# Following a minibinder through mutations at its interface

The starting design is a 94-residue minibinder that lays four strands against the strands and loops of a calcium-binding protein from Rhizobacter sp. Root1221. None of these binders was made or tested; all structures and binding effects are computed.

Target sequence: MSGGDGNDSQLGGAGSDTLDGNAGNDTLDGGAGNDSLDGGAGNDTYVFGRGSGSDRIFSNDTTVGKLDVVQLGAGIVPADIQLLRASDSLFLTILGTADRLEVYGFFSSDVTSGYRIEQIRFADGTTWDLATIKARALDATDRDDSLT

Starting binder: EKKIEMEIEDFSPKGEHFIDFFLLLDGRILAFMRFDKNGNLLDFVLFRPLSKKVKKKLRKLAKKAYKKIKKTGEIKKTLKESYKGFKKVIKKFI

Backbone model:
């Protein structure tokens, strides 16, 4: 599913969907199911919440000054969220559910690549910026790295 | 009694094909393992201290499951068949 250029709003519904916003400031919501999301260039919003399933953002947005955002659904508060780093990816899980979001490549180039997401926003207006995301993910994942 | 869950998923970002293993303890990710399309274990991240012996057992189980998935393409069936082995290892040491 592709939105073309311009500011698009896409909803994938049930099932495993692939959403591509292309250029513009897009809002992508994969719905239920295991979805792959690419907002493309611009300032994009990825909607995620209870019932979203296992979604993955794969978007290398090299737009200078971009603001790409994960918007969490109603009723989700900071205490519900676990952030984890695995390899170069950021994982966001909603505790007590099977809902999981991967931001592929988030940590590449010390969080300076186009794969990064600048903010995670809660419905009540609480916002986690890059520094907060990095601190929470590293804090949660630095227990044991057994590969080396 | 602690709740141990396992999920196996594929993920194919541009030019890659990953098989991901998630081990969960009471709804929290305990371990994450990622295999690439060539069978290399790219990442084995633990979010709770486990002994080297336990890590070796989990790695061996994951590699066996990975090989079966690559041979058969049957993720759900392989998950169902391998779950008890993973659960047994985790439950013995947690």
């Amino acid at each position: 599913m592709s939105g073309g250029d311009g500011n698009d709003s896409q909803l994938g519904g049930a099932g495993s969907d692939t959403l591509d916003g292309n250029a513009g400031n897009d809002t992508l919501d994969g719905g239920a199911g295991n979805d792959s999301l690419d907002g493309g260039a611009g300032n994009d919003t990825y909607v995620f919440g209870r019932g979203s399933g296992s979604d993955r953002i794969f978007s290398n947005d090299t737009t200078v000054g971009k603001l790409d955002v994960v918007q969490l659904g109603a009723g989700i508060v900071p205490a519900d969220i676990q952030l984890l780093r695995a390899s170069d990816s950021l994982f966001l899980t909603i505790l007590g559910t099977a809902d999981r979001l991967e931001v592929y490549g988030f940590f590449s180039s010390d969080v300076t690549s186009g794969y990064r997401i600048e903010q995670i926003r809660f419905a009540d207006g609480t916002t986690w910026d890059l520094a907060t995301i990095k601190a929470r993910a590293l804090d949660a994942t630095d227990r044991d790295d057994s590969l080396t | 009694e602690k709740k141990i869950e396992m999920e196996i998923e594929d993920f194919s970002p541009k030019g890659e094909h990953f098989i991901d293993f998630f081990l969960l303890l009471d709804g929290r990710i305990l371990a994450f393992m990622r295999f690439d399309k060539n069978g290399n274990l790219l990442d084995f991240v633990l979010f709770r201290p486990l002994s080297k012996k336990v890590k070796k057992k989990l790695r061996k189980l994951a590699k066996k499951a990975y090989k079966k998935i690559k041979k058969t393409g049957e993720i759900k069936k392989t998950l169902k068949e391998s779950y008890k082995g993973f659960k047994k290892v985790i439950k013995k040491f947690i």

One side of the interface is charged. Binder Glu7, Glu9 and Asp20 form salt bridges with target Arg56, Arg100 or both, and binder Arg34 pairs with target Glu102. Binder Phe11, Pro13 and Phe18 cover the patch around target Phe58 and Tyr104, while binder Phe22, Ile29, Phe32, Val45 and Phe47 cover target Leu84, Ala86 and Phe91. The binder's fourth strand and first helix also reach the target's acidic C-terminal tail.

Each mutant is built on the template, the best design so far, and compared with it.

## 1. Pro13→Leu and Arg34→Glu

The Pro13→Leu, Arg34→Glu mutant is predicted to engage the target far less strongly than the template. In the template, binder Pro13 rests on target Phe58, and binder Arg34 pairs with target Glu102. The mutant cannot be placed reliably, so its contacts are unknown. Repulsion between the new glutamate and Glu102 is plausible, but either mutation could be responsible. Neither is kept.

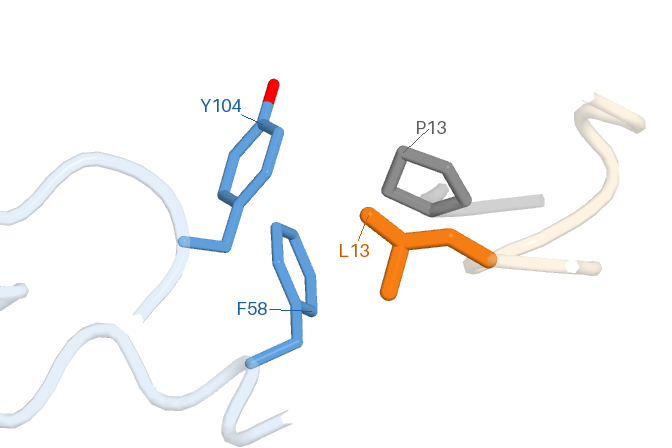
Pro13→Leu, with the old side chain in gray, the new one in orange, and target Phe58 and Tyr104 in blue. The close-ups each come from a single predicted structure, whose polar contacts are dashed; only those that persist from model to model count as bonds in the text.

## 2. Phe47→Asn

Carrying Phe47→Asn, the binder is expected to bind better than the template. The phenylalanine, in a binder loop, lies against target Leu84 and Thr141; the asparagine only grazes target Gln82 and Ala140. The binder shifts, and its Asp26 gains a backbone hydrogen bond with target Gly96. Binder Ile29 gains one to target Gln82 and also meets target Phe91. Removing a bulky ring may let the rest of the interface settle. This mutant becomes the template.

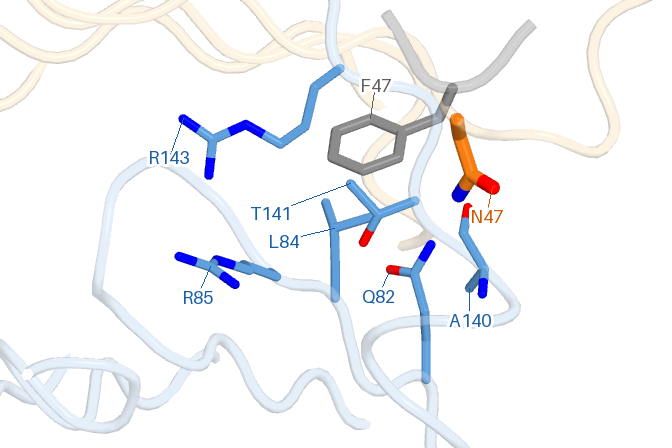
Phe47→Asn among target Gln82, Leu84, Ala140 and Thr141.

## 3. Phe32→Met and Arg59→His

With Phe32→Met and Arg59→His applied, predicted binding is roughly maintained. On the binder's third strand, methionine keeps the contact with target Phe91 but loses target Ala86. In the helix, histidine trades arginine's salt bridge to target Asp144 for packing against target Leu147. The gains and losses may offset each other. The template is unchanged.

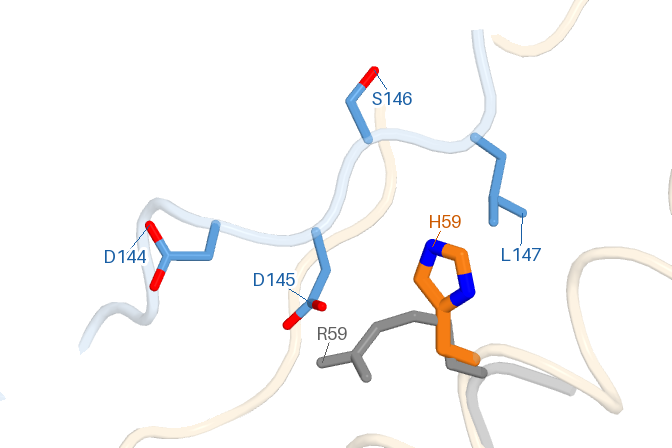
Arg59→His beside target Asp144, Asp145, Ser146 and Leu147.

## 4. Phe11→Gln

After Phe11→Gln, computed affinity is about level with the template's. The ring on the binder's first strand covers target Arg56, Glu102 and Tyr104, whereas glutamine just brushes Arg56. Binder Glu9 and Asp20 also lose their salt bridges to Arg56, while binder Arg28 picks up target Gln82. The contacts do not explain why these losses cost so little. The template keeps Phe11.

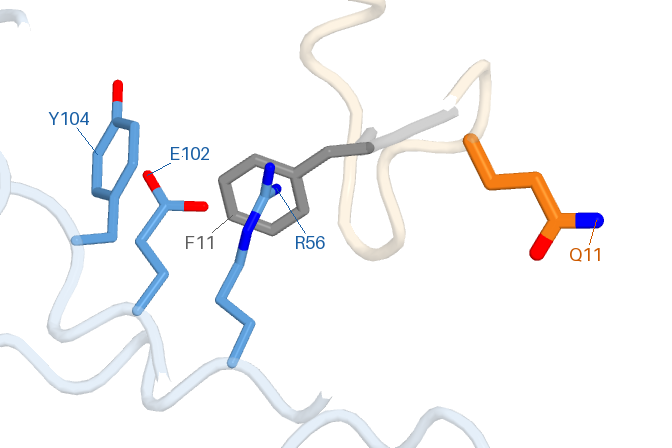
Phe11→Gln facing target Arg56, Glu102 and Tyr104.

## 5. Pro13→His

Pro13→His yields a binder predicted to grip the target more firmly than the template. Both residues touch target Phe58 and Tyr104, but histidine's flat ring may suit these aromatic partners better, and its backbone is less constrained. Nearby, binder Phe11 gains contact with Phe58, while binder Lys14 and Phe18 leave the patch. Binder Phe44 and Leu46 now lean on target Asp145, though Phe44 loses a backbone hydrogen bond to target Asp144. His13 joins the template.

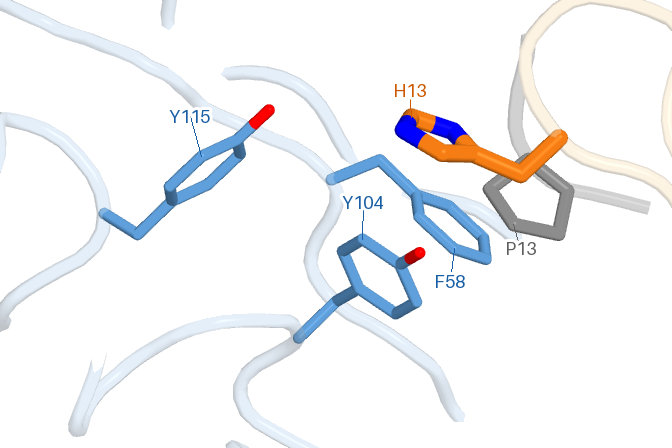
Pro13→His with target Phe58, Tyr104 and Tyr115.

## 6. Asp26→Leu and Val45→Leu

The mutant combining Asp26→Leu and Val45→Leu is modelled as engaging the target much more weakly than the template. Beforehand, binder Asp26 bonds backbone to backbone with target Gly96, and binder Val45 sits on target Ala86. Afterwards, no dependable binding arrangement emerges. Leucine might reshape the loop at 26 or crowd the site at 45, but the effects cannot be separated. Both are dropped.

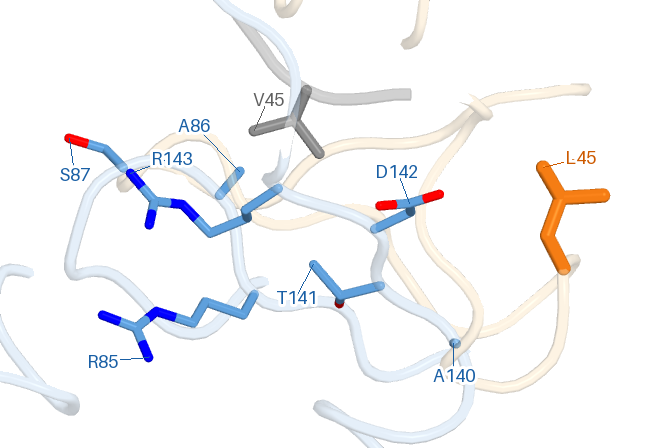
Val45→Leu, overlaid on the template's pose, near target Arg85, Ala86, Ser87 and Thr141.

## 7. Arg34→Glu and Leu46→Gly

Carrying Arg34→Glu and Leu46→Gly, the binder is predicted to bind far worse than the template. The original side chains meet target Glu102 and Asp145, respectively; the mutant's position is too uncertain to assign contacts. Suspicion falls on the charge reversal, shared with mutant 1, although glycine could also loosen the binder's fourth strand. The template stands.

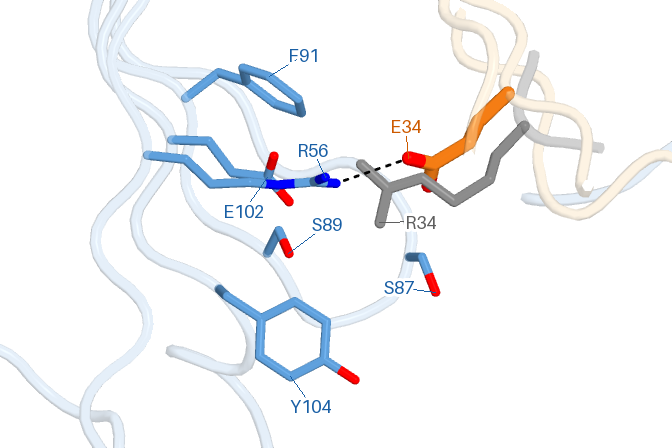
Arg34→Glu near target Arg56, Ser87, Phe91 and Glu102.

## 8. Phe11→His and Leu24→Phe

With Phe11→His and Leu24→Phe in place, binding is expected to be reduced. Binder His11 hydrogen-bonds to target Arg56 but gives up phenylalanine's packing with target Phe58 and Tyr104. Binder Phe24 lies against target Arg100, which leucine scarcely reaches. Elsewhere, binder His13, Asp20 and Asp26 lose interactions with target Tyr104, Arg56 and Gly96, respectively. These losses may outweigh the new contacts, though neither mutation can be blamed alone. Neither is retained.

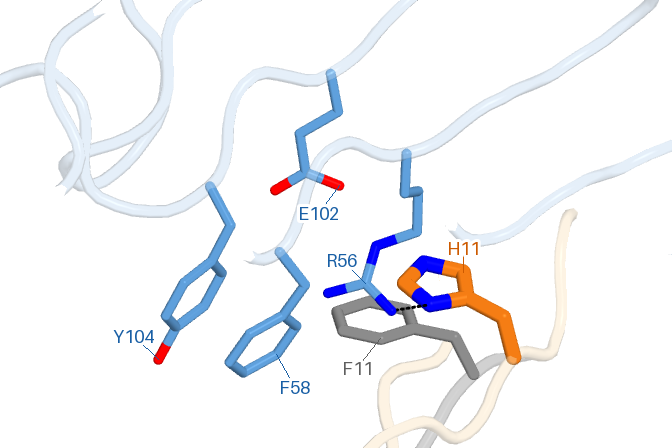
Phe11→His alongside target Arg56, Phe58, Glu102 and Tyr104.

## 9. Leu46→Gln

After Leu46→Gln, the binder shows a large loss in predicted affinity relative to the template. Leucine rests against target Asp145, but glutamine finds no lasting partner. The binder moves: its Asp26 loses the bond to target Gly96, and its Ile29 and Leu41 leave target Phe91 and Leu147. Such scattered losses suggest that a hydrophobic residue at 46 supports the overall fit, beyond any direct contact. Leu46 stays.

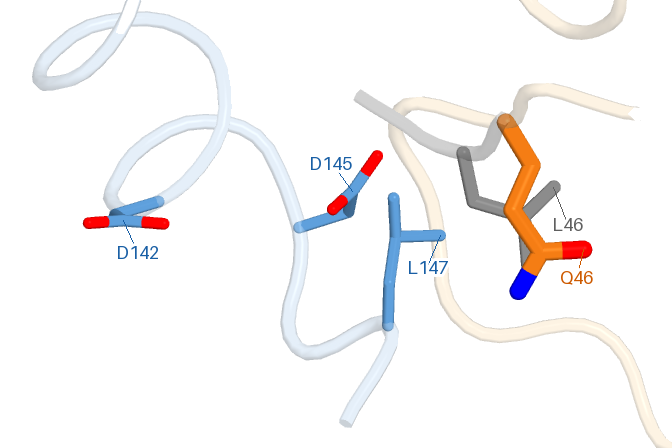
Leu46→Gln near target Asp142, Asp145 and Leu147.

## 10. Phe18→Tyr and Phe44→Leu

Together, Phe18→Tyr and Phe44→Leu give a firmer modelled grip than the template's. Binder Tyr18 lightly touches target Tyr104, where phenylalanine has no stable contact. Binder Leu44 keeps target Leu147 but releases target Asp145. Binder Arg34, Arg48 and Arg59 gain interactions with target Ser87, Asp139 and Asp144, respectively, while some other contacts with the tail disappear. The benefit may come from this rearrangement, but this mutant cannot apportion the credit. Both mutations enter the template.

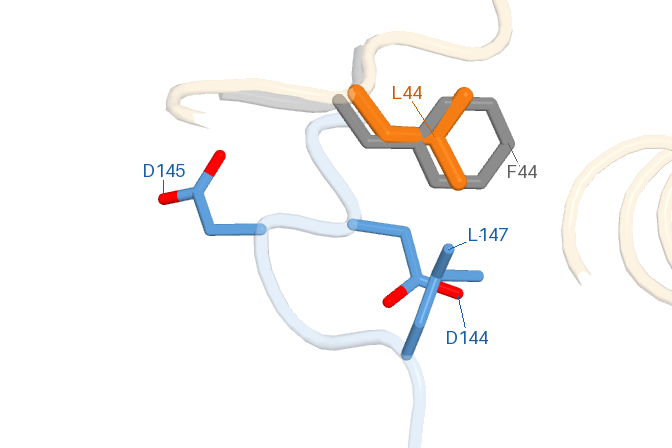
Phe44→Leu beside target Asp144, Asp145 and Leu147.

## 11. Leu44→Glu

The Leu44→Glu mutant is predicted to engage the target far less strongly than the template. Leucine nestles against target Leu147, whereas glutamate makes no persistent contact. Binder Leu41 also loses Leu147, and binder Asp43 loses its salt bridge to target Arg143. A carboxylate is probably doubly unsuitable here, offering little hydrophobic surface and bringing negative charge to an acidic tail. The template keeps Leu44.

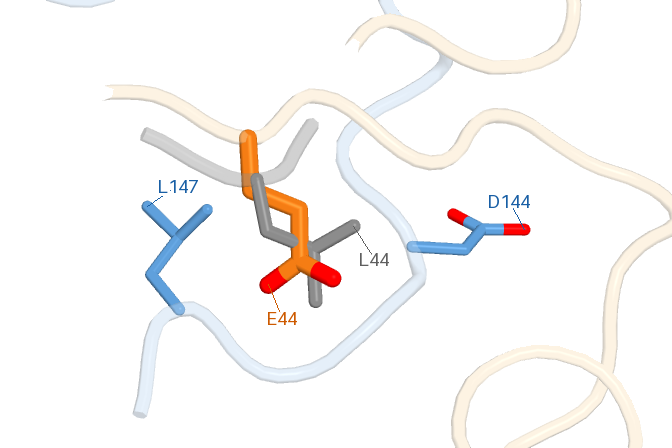
Leu44→Glu with target Asp144 and Leu147.

## 12. His17→Phe

Carrying His17→Phe, the binder is expected to bind much like the template. Neither side chain at this second-strand position holds a contact with the target, so the added hydrophobic surface presumably has nothing there to cover. The mutation is not adopted.

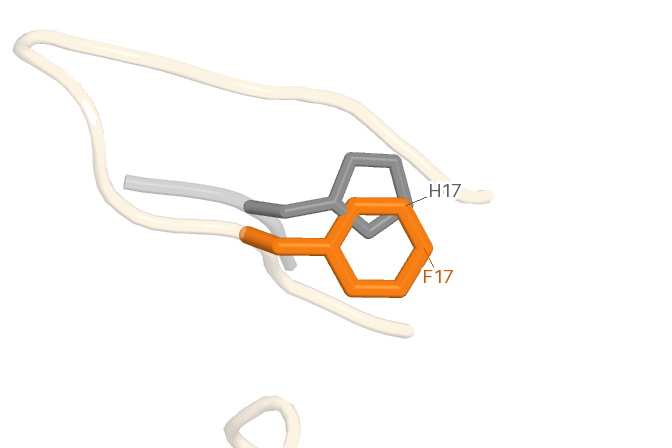
His17→Phe, with no target residue close enough to be drawn.

## 13. Glu7→Lys and Arg34→Met

With Glu7→Lys and Arg34→Met applied, computed binding is sharply reduced. Binder Glu7 and Arg34 form salt bridges to target Arg100 and Glu102 in the template; the mutant has no trustworthy pose. Lysine would set like charges together, and methionine has no charge to offer. Lost charge pairing is a likely cause, with each mutation's share unknown. Both are discarded.

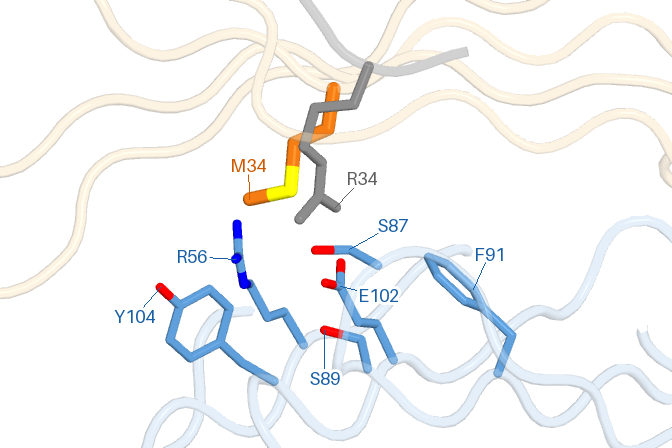
Arg34→Met near target Arg56, Ser87, Phe91 and Glu102.

## 14. Leu44→Phe and Arg48→Asn

After Leu44→Phe and Arg48→Asn, predicted affinity roughly matches the template's. The restored phenylalanine touches target Leu147, as leucine does. In the binder loop, Asn48 gives up arginine's salt bridge to target Asp139 but adds a backbone hydrogen bond with target Ala140 and packing against target Thr141. The exchange appears even, and the template is unchanged.

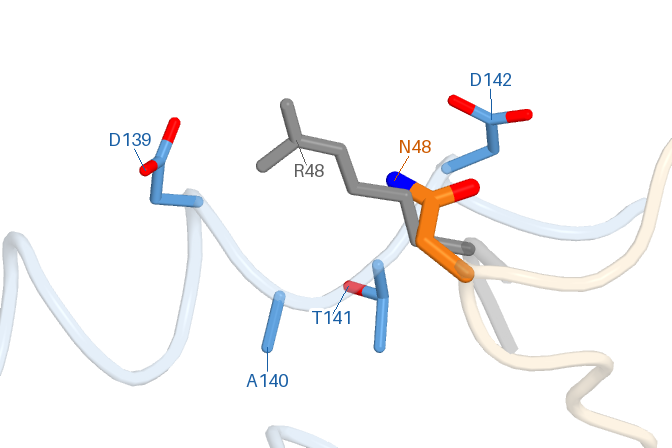
Arg48→Asn beside target Asp139, Ala140, Thr141 and Asp142.

## 15. Arg48→Asn

Arg48→Asn alone yields a binder predicted to grip about as firmly as the template. Hydrogen bonds to the backbone of target Asp139 and Ala140 replace the salt bridge, and the mutation is not carried forward. Comparison with mutant 14 suggests that leucine and phenylalanine serve similarly at binder position 44. That points, indirectly, to Tyr18 as the more useful change in mutant 10.

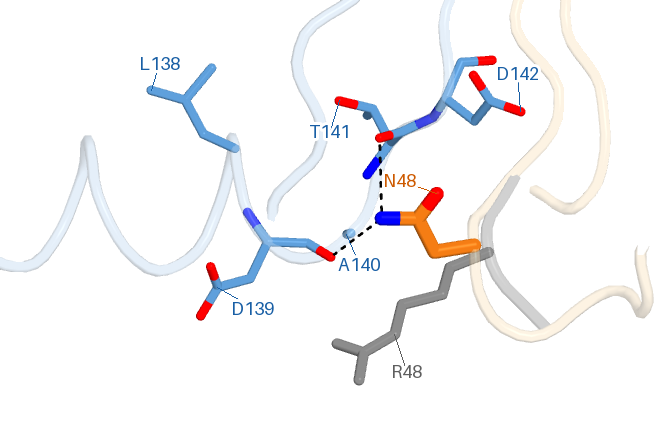
Arg48→Asn along the target stretch from Leu138 to Asp142.

## 16. Phe22→Trp and Arg59→Asp

The Phe22→Trp, Arg59→Asp mutant is expected to engage the target far more weakly than the template. Tryptophan retains the contacts with target Phe91 and Arg100, but aspartate loses arginine's hold on target Asp144. Binder Ile29 also leaves Phe91, and binder Asp43 loses its bridge to target Arg143. Since mutant 3 tolerates histidine at 59, charge repulsion or tryptophan's bulk seems a likelier cause than the missing Asp144 bridge alone. Neither mutation is kept.

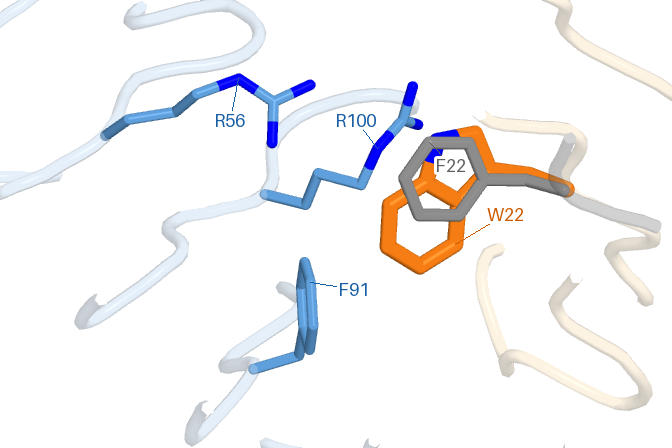
Phe22→Trp with target Arg56, Phe91 and Arg100.

## 17. Phe11→His and Asp43→Gly

Carrying Phe11→His and Asp43→Gly, the binder is predicted to bind worse than the template. Binder His11 again bonds to target Arg56 while leaving target Phe58 and Tyr104, and the salt bridges to Arg56 lapse. Glycine removes aspartate's hydrogen bond to target Ser87 and salt bridge to target Arg143. New contacts from binder Leu44 to target Asp145 and Ser146 apparently do not compensate. Either mutation could contribute, and the template stands.

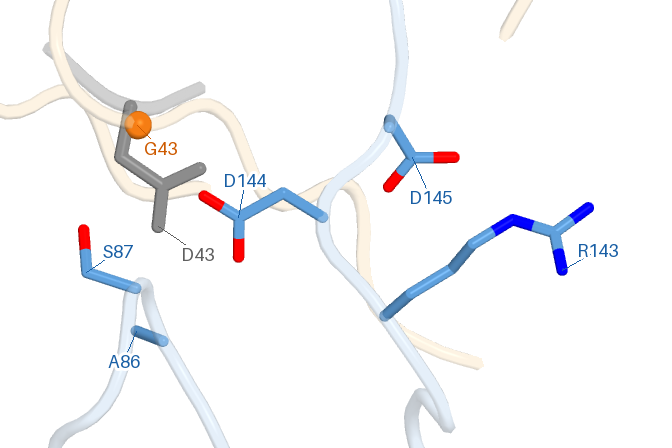
Asp43→Gly among target Ala86, Ser87, Arg143 and Asp144.

## 18. Arg28→Tyr and Arg48→Tyr

With Arg28→Tyr and Arg48→Tyr applied, modelled binding is essentially maintained. Binder Tyr28 lies against target Gln82 and Leu95 just as arginine does, suggesting that packing matters more than charge there. Binder Tyr48 loses the bridge to target Asp139 and only skims target Ala140, another sign that position 48 is tolerant. The template is retained.

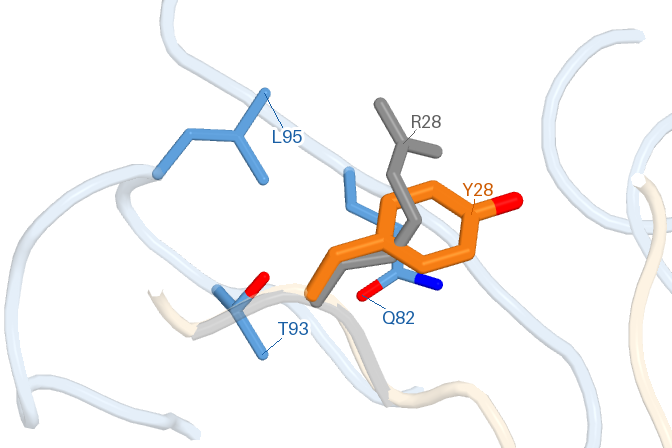
Arg28→Tyr beside target Gln82, Thr93 and Leu95.

## What this target wants from a binder

The best design is mutant 10, which carries Pro13→His, Phe18→Tyr, Phe44→Leu and Phe47→Asn. It is predicted to bind far better than the starting design, and its interface is modelled with confidence.

Final binder: EKKIEMEIEDFSHKGEHYIDFFLLLDGRILAFMRFDKNGNLLDLVLNRPLSKKVKKKLRKLAKKAYKKIKKTGEIKKTLKESYKGFKKVIKKFI

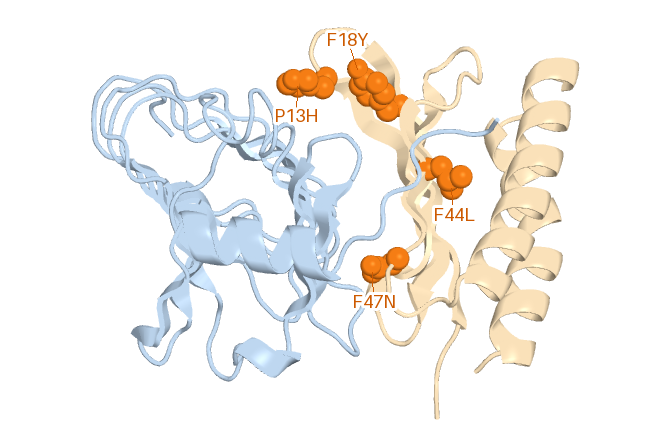
The final complex, with the target in pale blue, the binder in pale orange and the mutated side chains as orange spheres.

The predictions favor a hydrophobic center, with binder Phe22, Ile29, Phe32 and Val45 covering target Leu84, Ala86 and Phe91. Beside it, binder position 47 does better with a small polar asparagine than with phenylalanine. Around target Phe58 and Tyr104, they favor binder His13 and probably Tyr18. Binder position 11 accepts phenylalanine or glutamine, while histidine there appears only in pairs with weaker predicted binding.

The favored designs also match charges: binder Glu7, Glu9 and Asp20 face target Arg56 and Arg100, and binder Arg34, Asp43 and Arg59 pair with target Glu102, Arg143 and Asp144. Every mutant lacking Arg34 fares badly, though each carries a second mutation. Near the target's tail, the preference is for leucine or phenylalanine at binder position 44 and leucine at 46. Binder positions 17, 28 and 48 tolerate the replacements tried.

The clearest changes to avoid are glutamate at binder position 44 and glutamine at 46. On the less direct evidence of paired mutations, the predictions also discourage charge reversals at 7, 34 and 59, glycine in the fourth strand, and bulkier side chains at 22, 24, 26 and 45.